Tuning a minibinder against a cytosolic protein from Bacillaceae

Our starting design is a 93-residue minibinder that sits with its strands and first helix against a surface made mostly of strands. That surface belongs to a cytosolic protein from Bacillaceae, possibly just one domain of it.

Target: MPILRPIMGRFEKQCETSDQHLDPTLQTRYYKKNSSELFLLLEQLLRRKQNLRIISSSREHGEIAAELNGAKKCFAVITVTGLMPLETAVDITISTEQSSPLGIYPTLKKELLSLYDAINNEFEFIGAGRYGNK

Starting binder: DYRLNIFINPISRERYRAAVGDDDDDDDADEFWRLRIYIIGRGPLPRRPPSYRQTEDRYIVYFPEVFTSLDDAIEAAERFVEEVLGEDFRIRR

Folding the sequences together gives this model.
């Protein structure tokens, strides 16, 4: 029996990617580059981005945590995971403690996709949601 | 004065296998989860569990961990936060 519920997703204060995401634009993106190289270059790209301040960068765990200081203050985590020598996944999670009268989720999604756009401009995109079919 | 960010998200078997290694893959599991925790603040934290990373005095990062059960990921998050902050912590499900 399917469960259908009205979801107040506009007010969700977290937006994240996954291979199984129902929204195709939020499916995990994959790039043709070694994960160590992608991580290093991604860190450099993020240090050049306005309104973004890296809080922590862990090459060992493939994670970069940053604050985004646009219209709303957001916390972002970007994760780099190597699947094969030239197949690297990049996931993004964005969250905030702030609210918006019409919901904050569209703002979080916009910021997330803006980060992906910057990444797509720097690296060779090869697919999204590649492991979403179990 | 700390901010706590907890991320629990579903992942694929392939992503789980990449994290735990082929020998530790769970053939019987049909769902997989990834837990990450960030505590962002000023000054030293009240407690320091052995399995966390701290950069400067700004935050602690829980070492990323994967699970085959959402309940296990939640329980791990509750345990970690209690170890670091010294307070009972429960995630509403």
């Amino acid at each position: 029996m399917p469960i259908l519920r009205p979801i107040m997703g506009r007010f969700e204060k977290q937006c994240e990617t996954s291979d199984q995401h129902l929204d195709p634009t939020l499916q995990t993106r994959y790039y043709k580059k070694n994960s160590s190289e992608l991580f290093l270059l991604l860190e450099q790209l993020l240090r050049r981005k306005q309104n973004l301040r890296i809080i922590s960068s862990s090459r060992e765990h493939g994670e970069i945590a940053a604050e985004l200081n646009g219209a709303k203050k957001c916390f972002a985590v970007i994760t780099v995971t190597g699947l094969m020598p030239l197949e690297t996944a990049v996931d993004i999670t964005i969250s905030t403690e702030q609210s918006s009268p019409l919901g904050i989720y569209p703002t979080l999604k916009k910021e997330l996709l803006s980060l992906y756009d910057a990444i797509n401009n720097e690296f060779e995109f090869i697919g999204a949601g590649r492991y979403g079919n179990k | 004065d700390y901010r706590l960010n907890i991320f629990i998200n579903p992942i694929s078997r392939e992503r789980y296998r990449a994290a735990v290694g082929d020998d530790d893959d769970d053939d019987d599991a049909d769902e997989f989860w990834r837990l990450r925790i960030y505590i962002i603040g000023r000054g030293p934290l009240p407690r320091r569990p052995p399995s966390y990373r701290q950069t400067e005095d700004r935050y602690i990062v829980y070492f990323p961990e994967v699970f085959t059960s959402l309940d296990d990921a939640i329980e791990a998050a509750e345990r970690f936060v209690e170890e670091v902050l010294g307070e009972d912590f429960r995630i509403r499900r």

The binder's Asn5, Phe7, Tyr38 and Ile40 lie on or around target Phe75, Val77 and Thr93, while its Arg15 reaches target Asp19 and Asp91. Every structure and binding effect here, however plausible, is computed and not measured. Each step mutates the binder and compares the result with the running best.

1. We begin with p.Arg15Gly in the first helix and p.Phe63Tyr in the third strand. Arg15 forms salt bridges with target Asp19 and Asp91 and rests on Leu83; Phe63 has no steady contact. The result is a large predicted loss, with no reliable pose. Glycine removes the charge and can weaken a helix, a plausible cause, though the tyrosine may contribute.

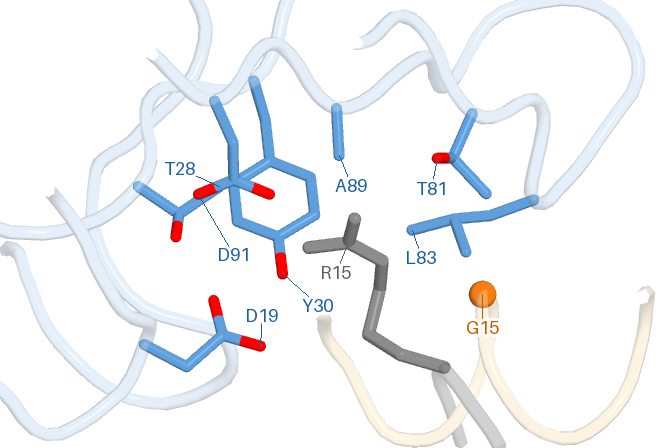
Binder p.Arg15Gly near target Asp19, Leu83 and Asp91, with the old side chain gray, the new one orange and target residues blue. In every panel, a dashed line is a polar contact in that particular model; the discussion ignores those that don't recur across predictions.

2. In the first strand, p.Arg3His replaces an arginine lying against target Glu97. This is predicted to be neutral. Histidine keeps the contact, suggesting that a full positive charge is dispensable here.

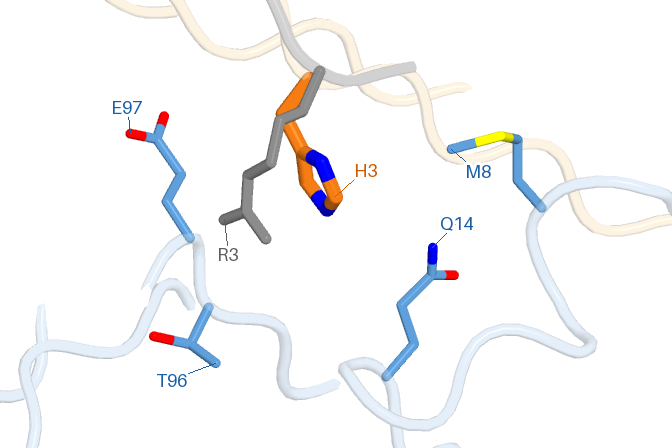
Binder p.Arg3His near target Gln14 and Glu97.

3. Next come p.Pro10Arg and p.Arg53Trp. First-strand Pro10 grazes target Ser18 and Gln20, while the loop residue Arg53 hydrogen-bonds to target Ser58 and His61 and pairs with Glu60. The ranking hardly moves. Arg10 only brushes target Gln20, and Trp53 lies on target Ser56 and Ser58, hydrogen-bonding to Ser56. Binder Tyr62 gains a hydrogen bond to target Glu63, so new contacts may offset those lost.

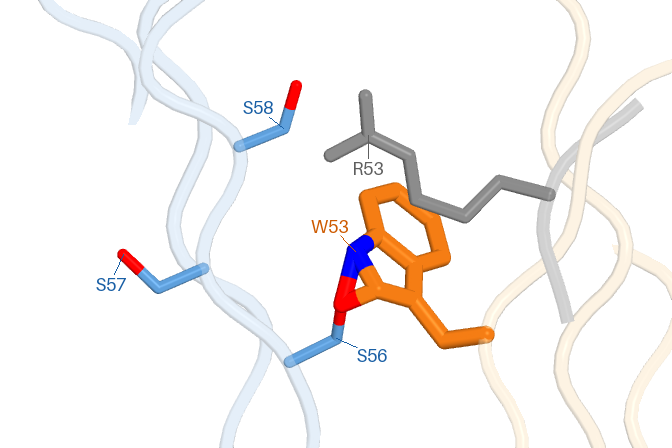
Binder p.Arg53Trp near target Ser56, Ser57 and Ser58.

4. Now we combine p.Phe7Tyr and p.Arg36Val. Phe7, in the first strand, contacts target Gln14 and Thr93; Arg36, in the second, hydrogen-bonds to target Thr79. The variant is a much poorer predicted binder and cannot be placed with confidence. Valine offers no side-chain hydrogen bond, and tyrosine's hydroxyl needs room and a partner, so either could be responsible.

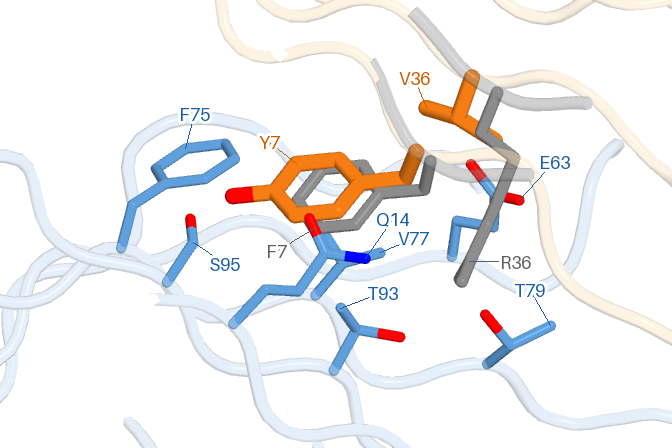
Binder p.Phe7Tyr and p.Arg36Val near target Gln14, Thr79 and Thr93.

5. With p.Ile11Gly and p.Tyr59Leu, we change a loop residue that skims target Gln20 and a third-strand residue with no steady contact. Together they are predicted to diminish binding, and the pose becomes uncertain. Such sparse contacts do not explain the loss; a looser loop or altered internal packing might.

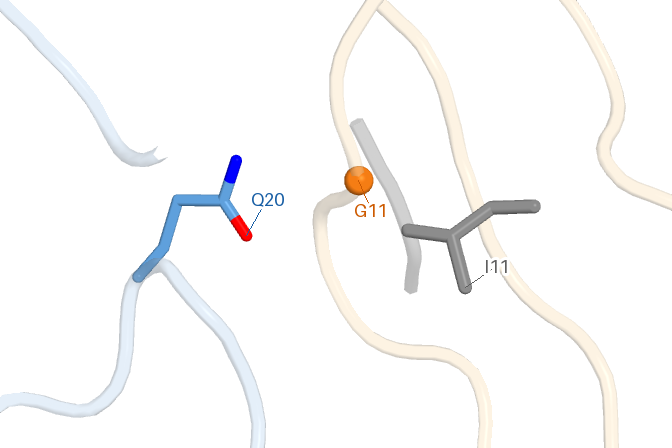
Binder p.Ile11Gly near target Gln20.

6. Here we have p.Glu14Asp and p.Tyr38Trp. Helical Glu14 leans on target Tyr131, while second-strand Tyr38 covers target Phe75 and Val77 and hydrogen-bonds to Glu63. This variant ranks lower, without a dependable pose. Tryptophan is bulkier and lacks the hydroxyl, and aspartate is shorter and less suited to a helix; both could spoil the fit.

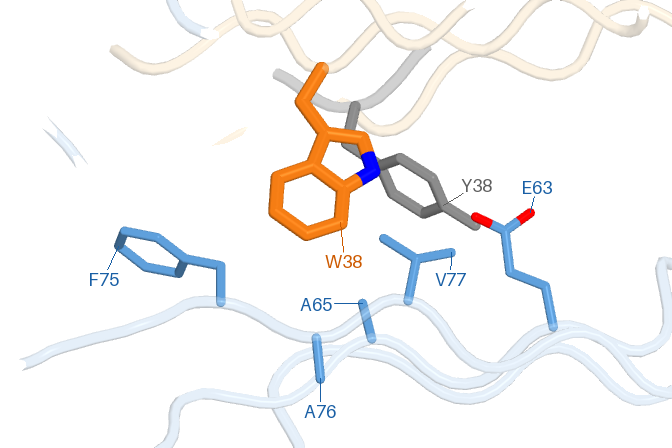
Binder p.Tyr38Trp near target Glu63, Phe75 and Val77.

7. Along the second strand, p.Ile40Gln makes a side chain resting on target Phe75 polar. The predicted effect is neutral. Gln40 just grazes target Ile55 and Glu67, while binder Arg3 loses target Glu97 and binder Arg15 loses its bridge to target Asp19. These contacts appear individually expendable in this design.

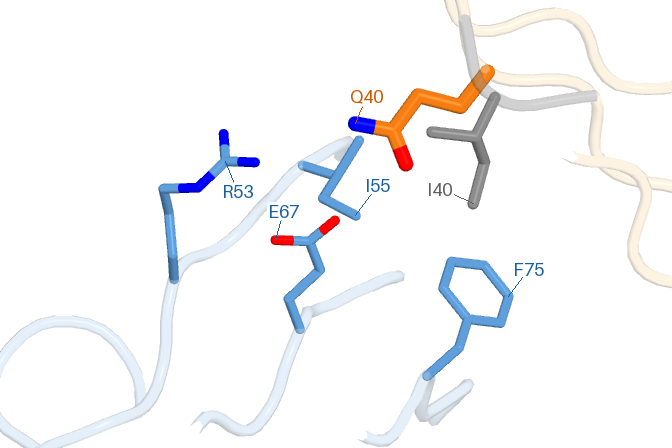
Binder p.Ile40Gln near target Ile55, Glu67 and Phe75.

8. Then p.Arg15Lys changes the helical residue that touches target Leu83 and bridges to Asp19 and Asp91. This is a large predicted gain, and it becomes the running best. Lys15 keeps the salt bridges and trades target Leu83 for a hydrogen bond to Thr28. The pose shifts, and binder Asn9 meets target Glu16. Lysine's compact charged tip probably fits this acidic site better than arginine's broad one.

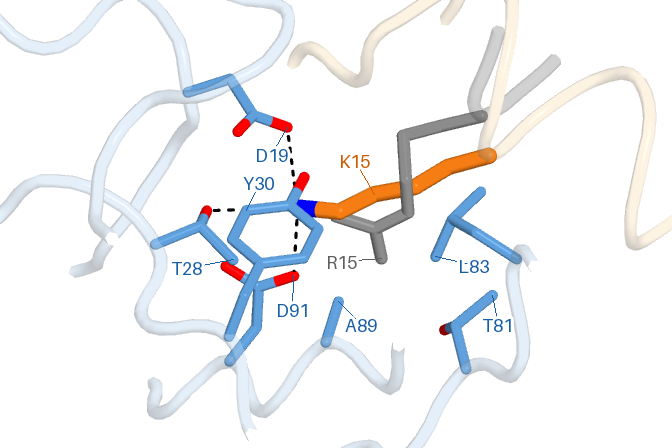
Binder p.Arg15Lys near target Asp19, Thr28 and Asp91.

9. On that background come p.Tyr38Lys and p.Phe63Pro. Tyr38 now covers target Ala65, Phe75 and Val77, still bonding to Glu63, and binder Phe63 touches target His61. The pair is predicted to be strongly deleterious, and no convincing pose emerges. Lysine would put a charge on a hydrophobic patch, while proline can disrupt the third strand; we cannot separate these effects.

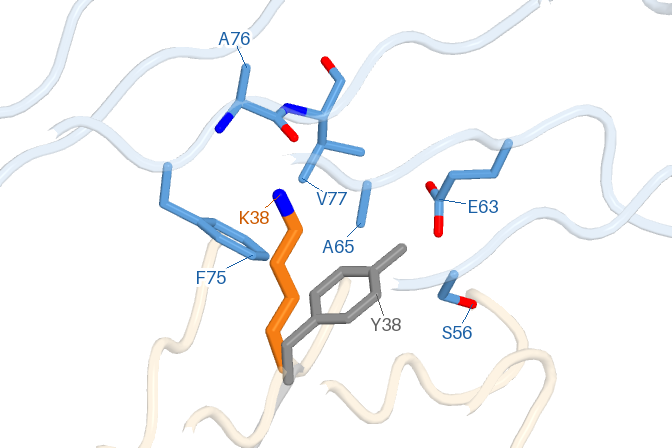
Binder p.Tyr38Lys near target Glu63, Ala65, Phe75 and Val77.

10. Consider p.Lys15Tyr with p.Arg34His. Lys15 engages target Asp19, Asp91 and Thr28, whereas second-strand Arg34 now only skirts target Thr79 and Thr81. The variant ranks far lower, its placement unresolved. A bulky neutral ring at the acidic site is the likelier cause, although neither mutation is tested alone.

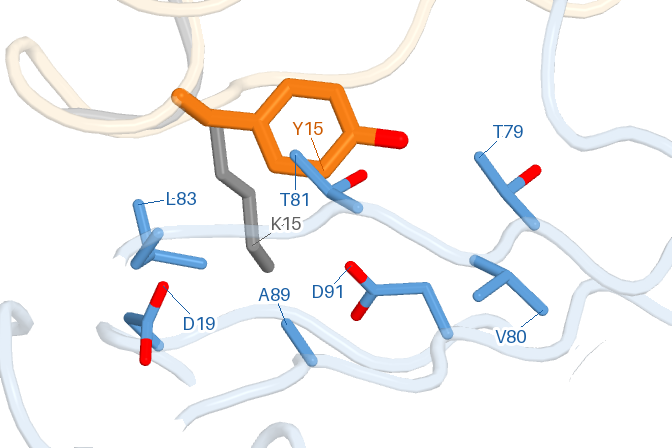
Binder p.Lys15Tyr near target Asp19, Leu83 and Asp91.

11. The mutation p.Arg36His shortens a side chain that pairs with target Glu63, touches Val77 and hydrogen-bonds to Thr79 and Thr93. Predicted binding is essentially unchanged. His36 hydrogen-bonds to target Glu63, and binder Asn9 switches its hydrogen bond from target Glu16 to Thr93. The binder's Ile11 backbone bonds to target Gln20, and its Ser12 meets target Asp19. Neighbours seem to compensate for the shorter reach.

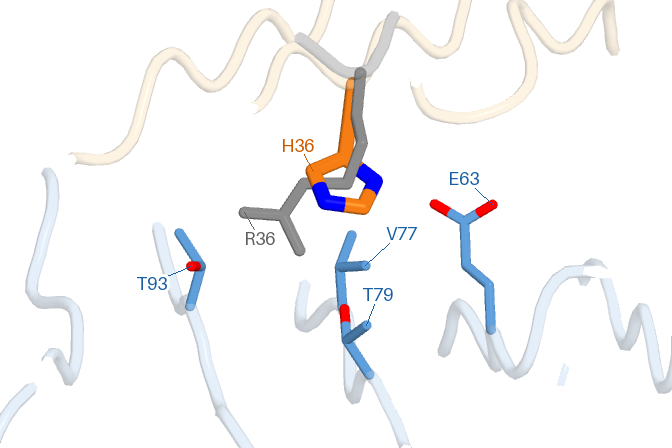
Binder p.Arg36His near target Glu63, Thr79 and Thr93.

12. Now p.Phe7Tyr is paired with p.Tyr38Leu. Phe7 sits among target Gln14, Phe75, Val77, Thr93 and Ser95; Tyr38 spans target Ala65, Phe75 and Val77 and bonds to Glu63. We get a poorer predicted binder. Tyr7 hydrogen-bonds to target Ser95 but leaves Phe75, and Leu38 scarcely reaches target Ala65. Binder Arg3 replaces Asn5 against target Phe75. Thinner aromatic cover of this patch is a likely reason, though the mutations are not separated.

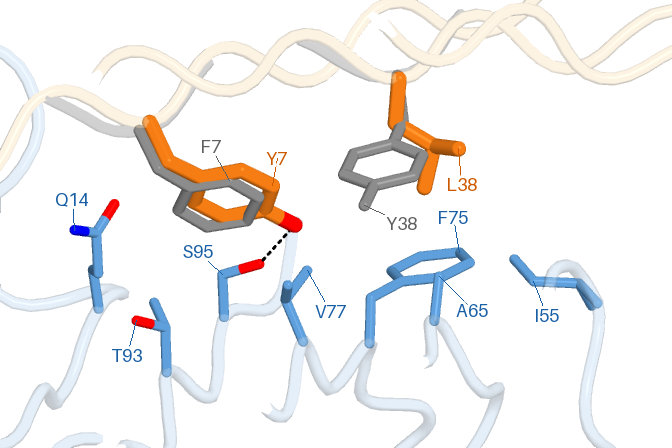
Binder p.Phe7Tyr and p.Tyr38Leu near target Ala65, Phe75, Val77 and Ser95.

13. Take p.Asn5Phe with p.Ile60Val. First-strand Asn5 rests on target Phe75, and third-strand Ile60 has no steady contact. They are predicted to boost binding, and both join Lys15 in the running best. Phe5 lies against target Phe75, and Val60 meets target Ile55. Binder Glu14 gains target Leu83, and binder Tyr62 gains target Ser58 and His61 as binder Phe63 withdraws. Better hydrophobic packing plausibly explains this, but the credit belongs to the pair.

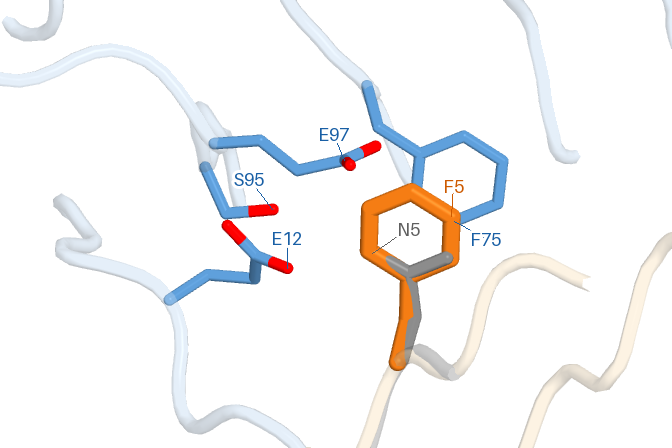
Binder p.Asn5Phe near target Phe75, Ser95 and Glu97.

14. In a loop, p.Glu56Asp shortens an acidic residue with no lasting target contact. The variant ranks about level. Asp56 also stays clear of the target, so a change that preserves charge probably matters little here.

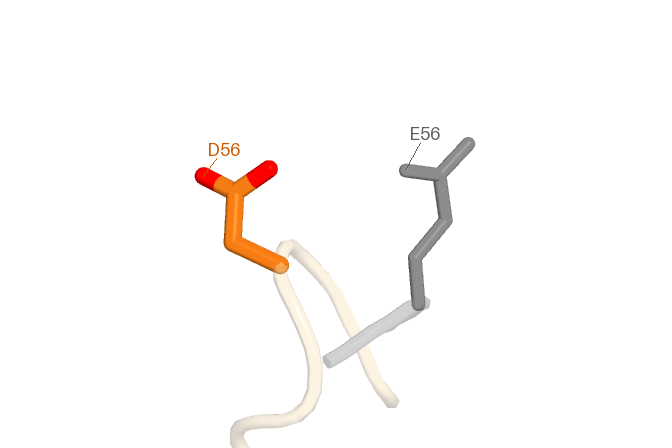
Binder p.Glu56Asp, with no target residue near enough to draw.

15. In the second helix, p.Glu82Arg reverses the charge of another residue with no steady target contact. This is predicted to be deleterious. Arg82 makes no steady contact either, so the interface offers no explanation; the binder's own charge balance may be involved.

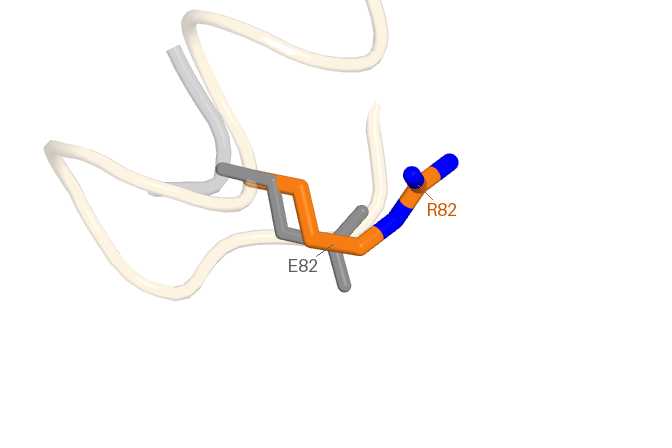
Binder p.Glu82Arg, with no target residue near enough to draw.

16. We turn to p.Phe5Leu and p.Ile91Thr. Phe5 lies on target Phe75, while the loop residue Ile91 has no steady target contact. The predicted loss is large. Leu5 still touches target Phe75 and Thr91 stays off the interface; binder Phe7 loses target Ser95, and binder Val60 gains target Ser56. These modest changes hardly account for the drop. Losing the ring may matter, but asparagine served there earlier, so the threonine may also disturb the binder's fold.

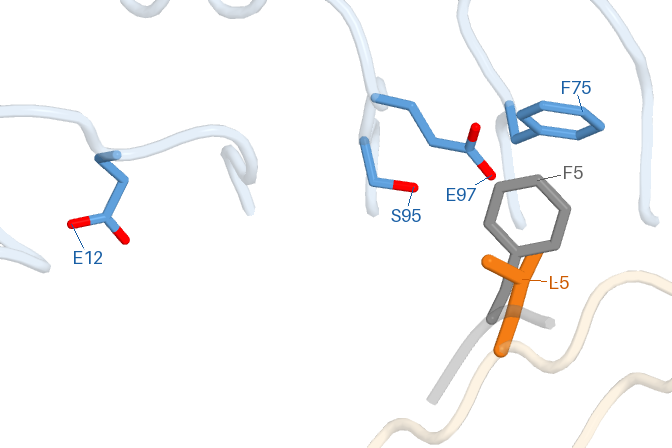
Binder p.Phe5Leu near target Phe75, Ser95 and Glu97.

17. Next are p.Ser12Thr and p.Arg58Leu. The loop residue Ser12 touches target Tyr131, and third-strand Arg58 sits near a like charge, target Arg53. The combination ranks lower. Thr12 contacts target Asp19 and Tyr131, while Leu58 has no steady partner. Binder Arg3 gains packing on target Glu97, but binder Glu14 loses target Leu83 and binder Arg36 its bond to target Thr93. Threonine's extra methyl may nudge the loop, outweighing any relief of repulsion.

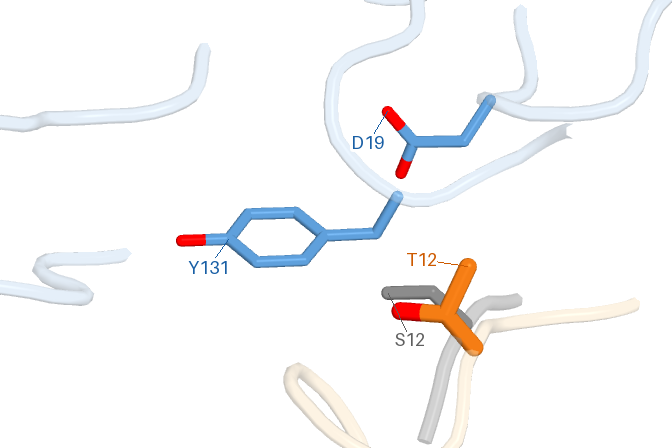
Binder p.Ser12Thr near target Asp19 and Tyr131.

18. Here p.Arg36His accompanies p.Arg58Leu. Arg36 engages target Glu63, Thr79 and Thr93, and Arg58 again neighbours target Arg53. The pair is predicted to be neutral. His36 bonds to target Glu63, Leu58 brushes target Arg53 and Ile55, and binder Asn9 picks up target Thr93. Binder Glu14 loses target Leu83, and binder Tyr62 loses target Ser58 and its bond to Glu63. Leu58 seems tolerated, which points toward Thr12 in step 17 without proving it.

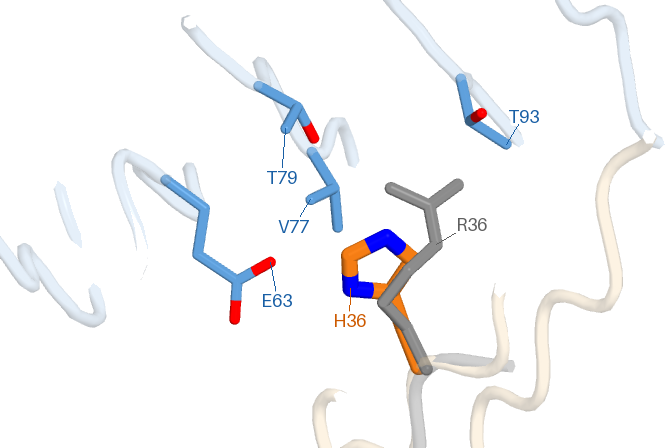
Binder p.Arg36His near target Glu63, Thr79 and Thr93.

The overall best is the design from step 13, carrying p.Asn5Phe, p.Arg15Lys and p.Ile60Val. It is a far better predicted binder than the start, with a confidently modelled interface.

Final binder: DYRLFIFINPISREKYRAAVGDDDDDDDADEFWRLRIYIIGRGPLPRRPPSYRQTEDRYVVYFPEVFTSLDDAIEAAERFVEEVLGEDFRIRR

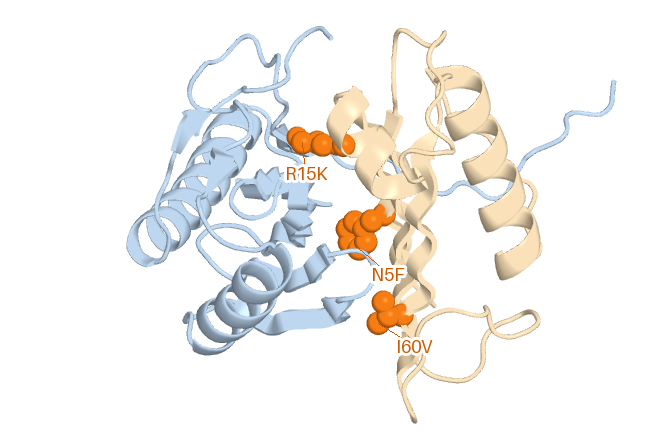
The whole final complex, with the target pale blue, the binder pale orange and side chains that differ from the start as orange spheres.

So what does this target want? Most clearly, the predictions favor lysine at binder position 15, facing target Asp19, Asp91 and Thr28. They also favor aromatic cover of the patch around target Phe75 and Val77, supplied by binder Phe5, Phe7 and Tyr38, whose hydroxyl can reach target Glu63. Binder Val60 adds a small hydrophobic side chain against target Ile55. Position 36 suits a hydrogen-bond donor to target Glu63, with arginine and histidine ranking alike. Around the edges, binder Ser12 and Glu14 meet target Tyr131, and binder Tyr62 and Pro64 meet target His61.

Binder positions 3, 40, 53, 56 and 58 appear more forgiving. The predictions argue against removing the charge at 15, replacing Phe7 or Tyr38, or putting leucine at 5, valine at 36 or threonine at 12, although each of those warnings comes from paired mutations. They also disfavor arginine at 82, a reminder that a residue need not touch the target to affect predicted binding.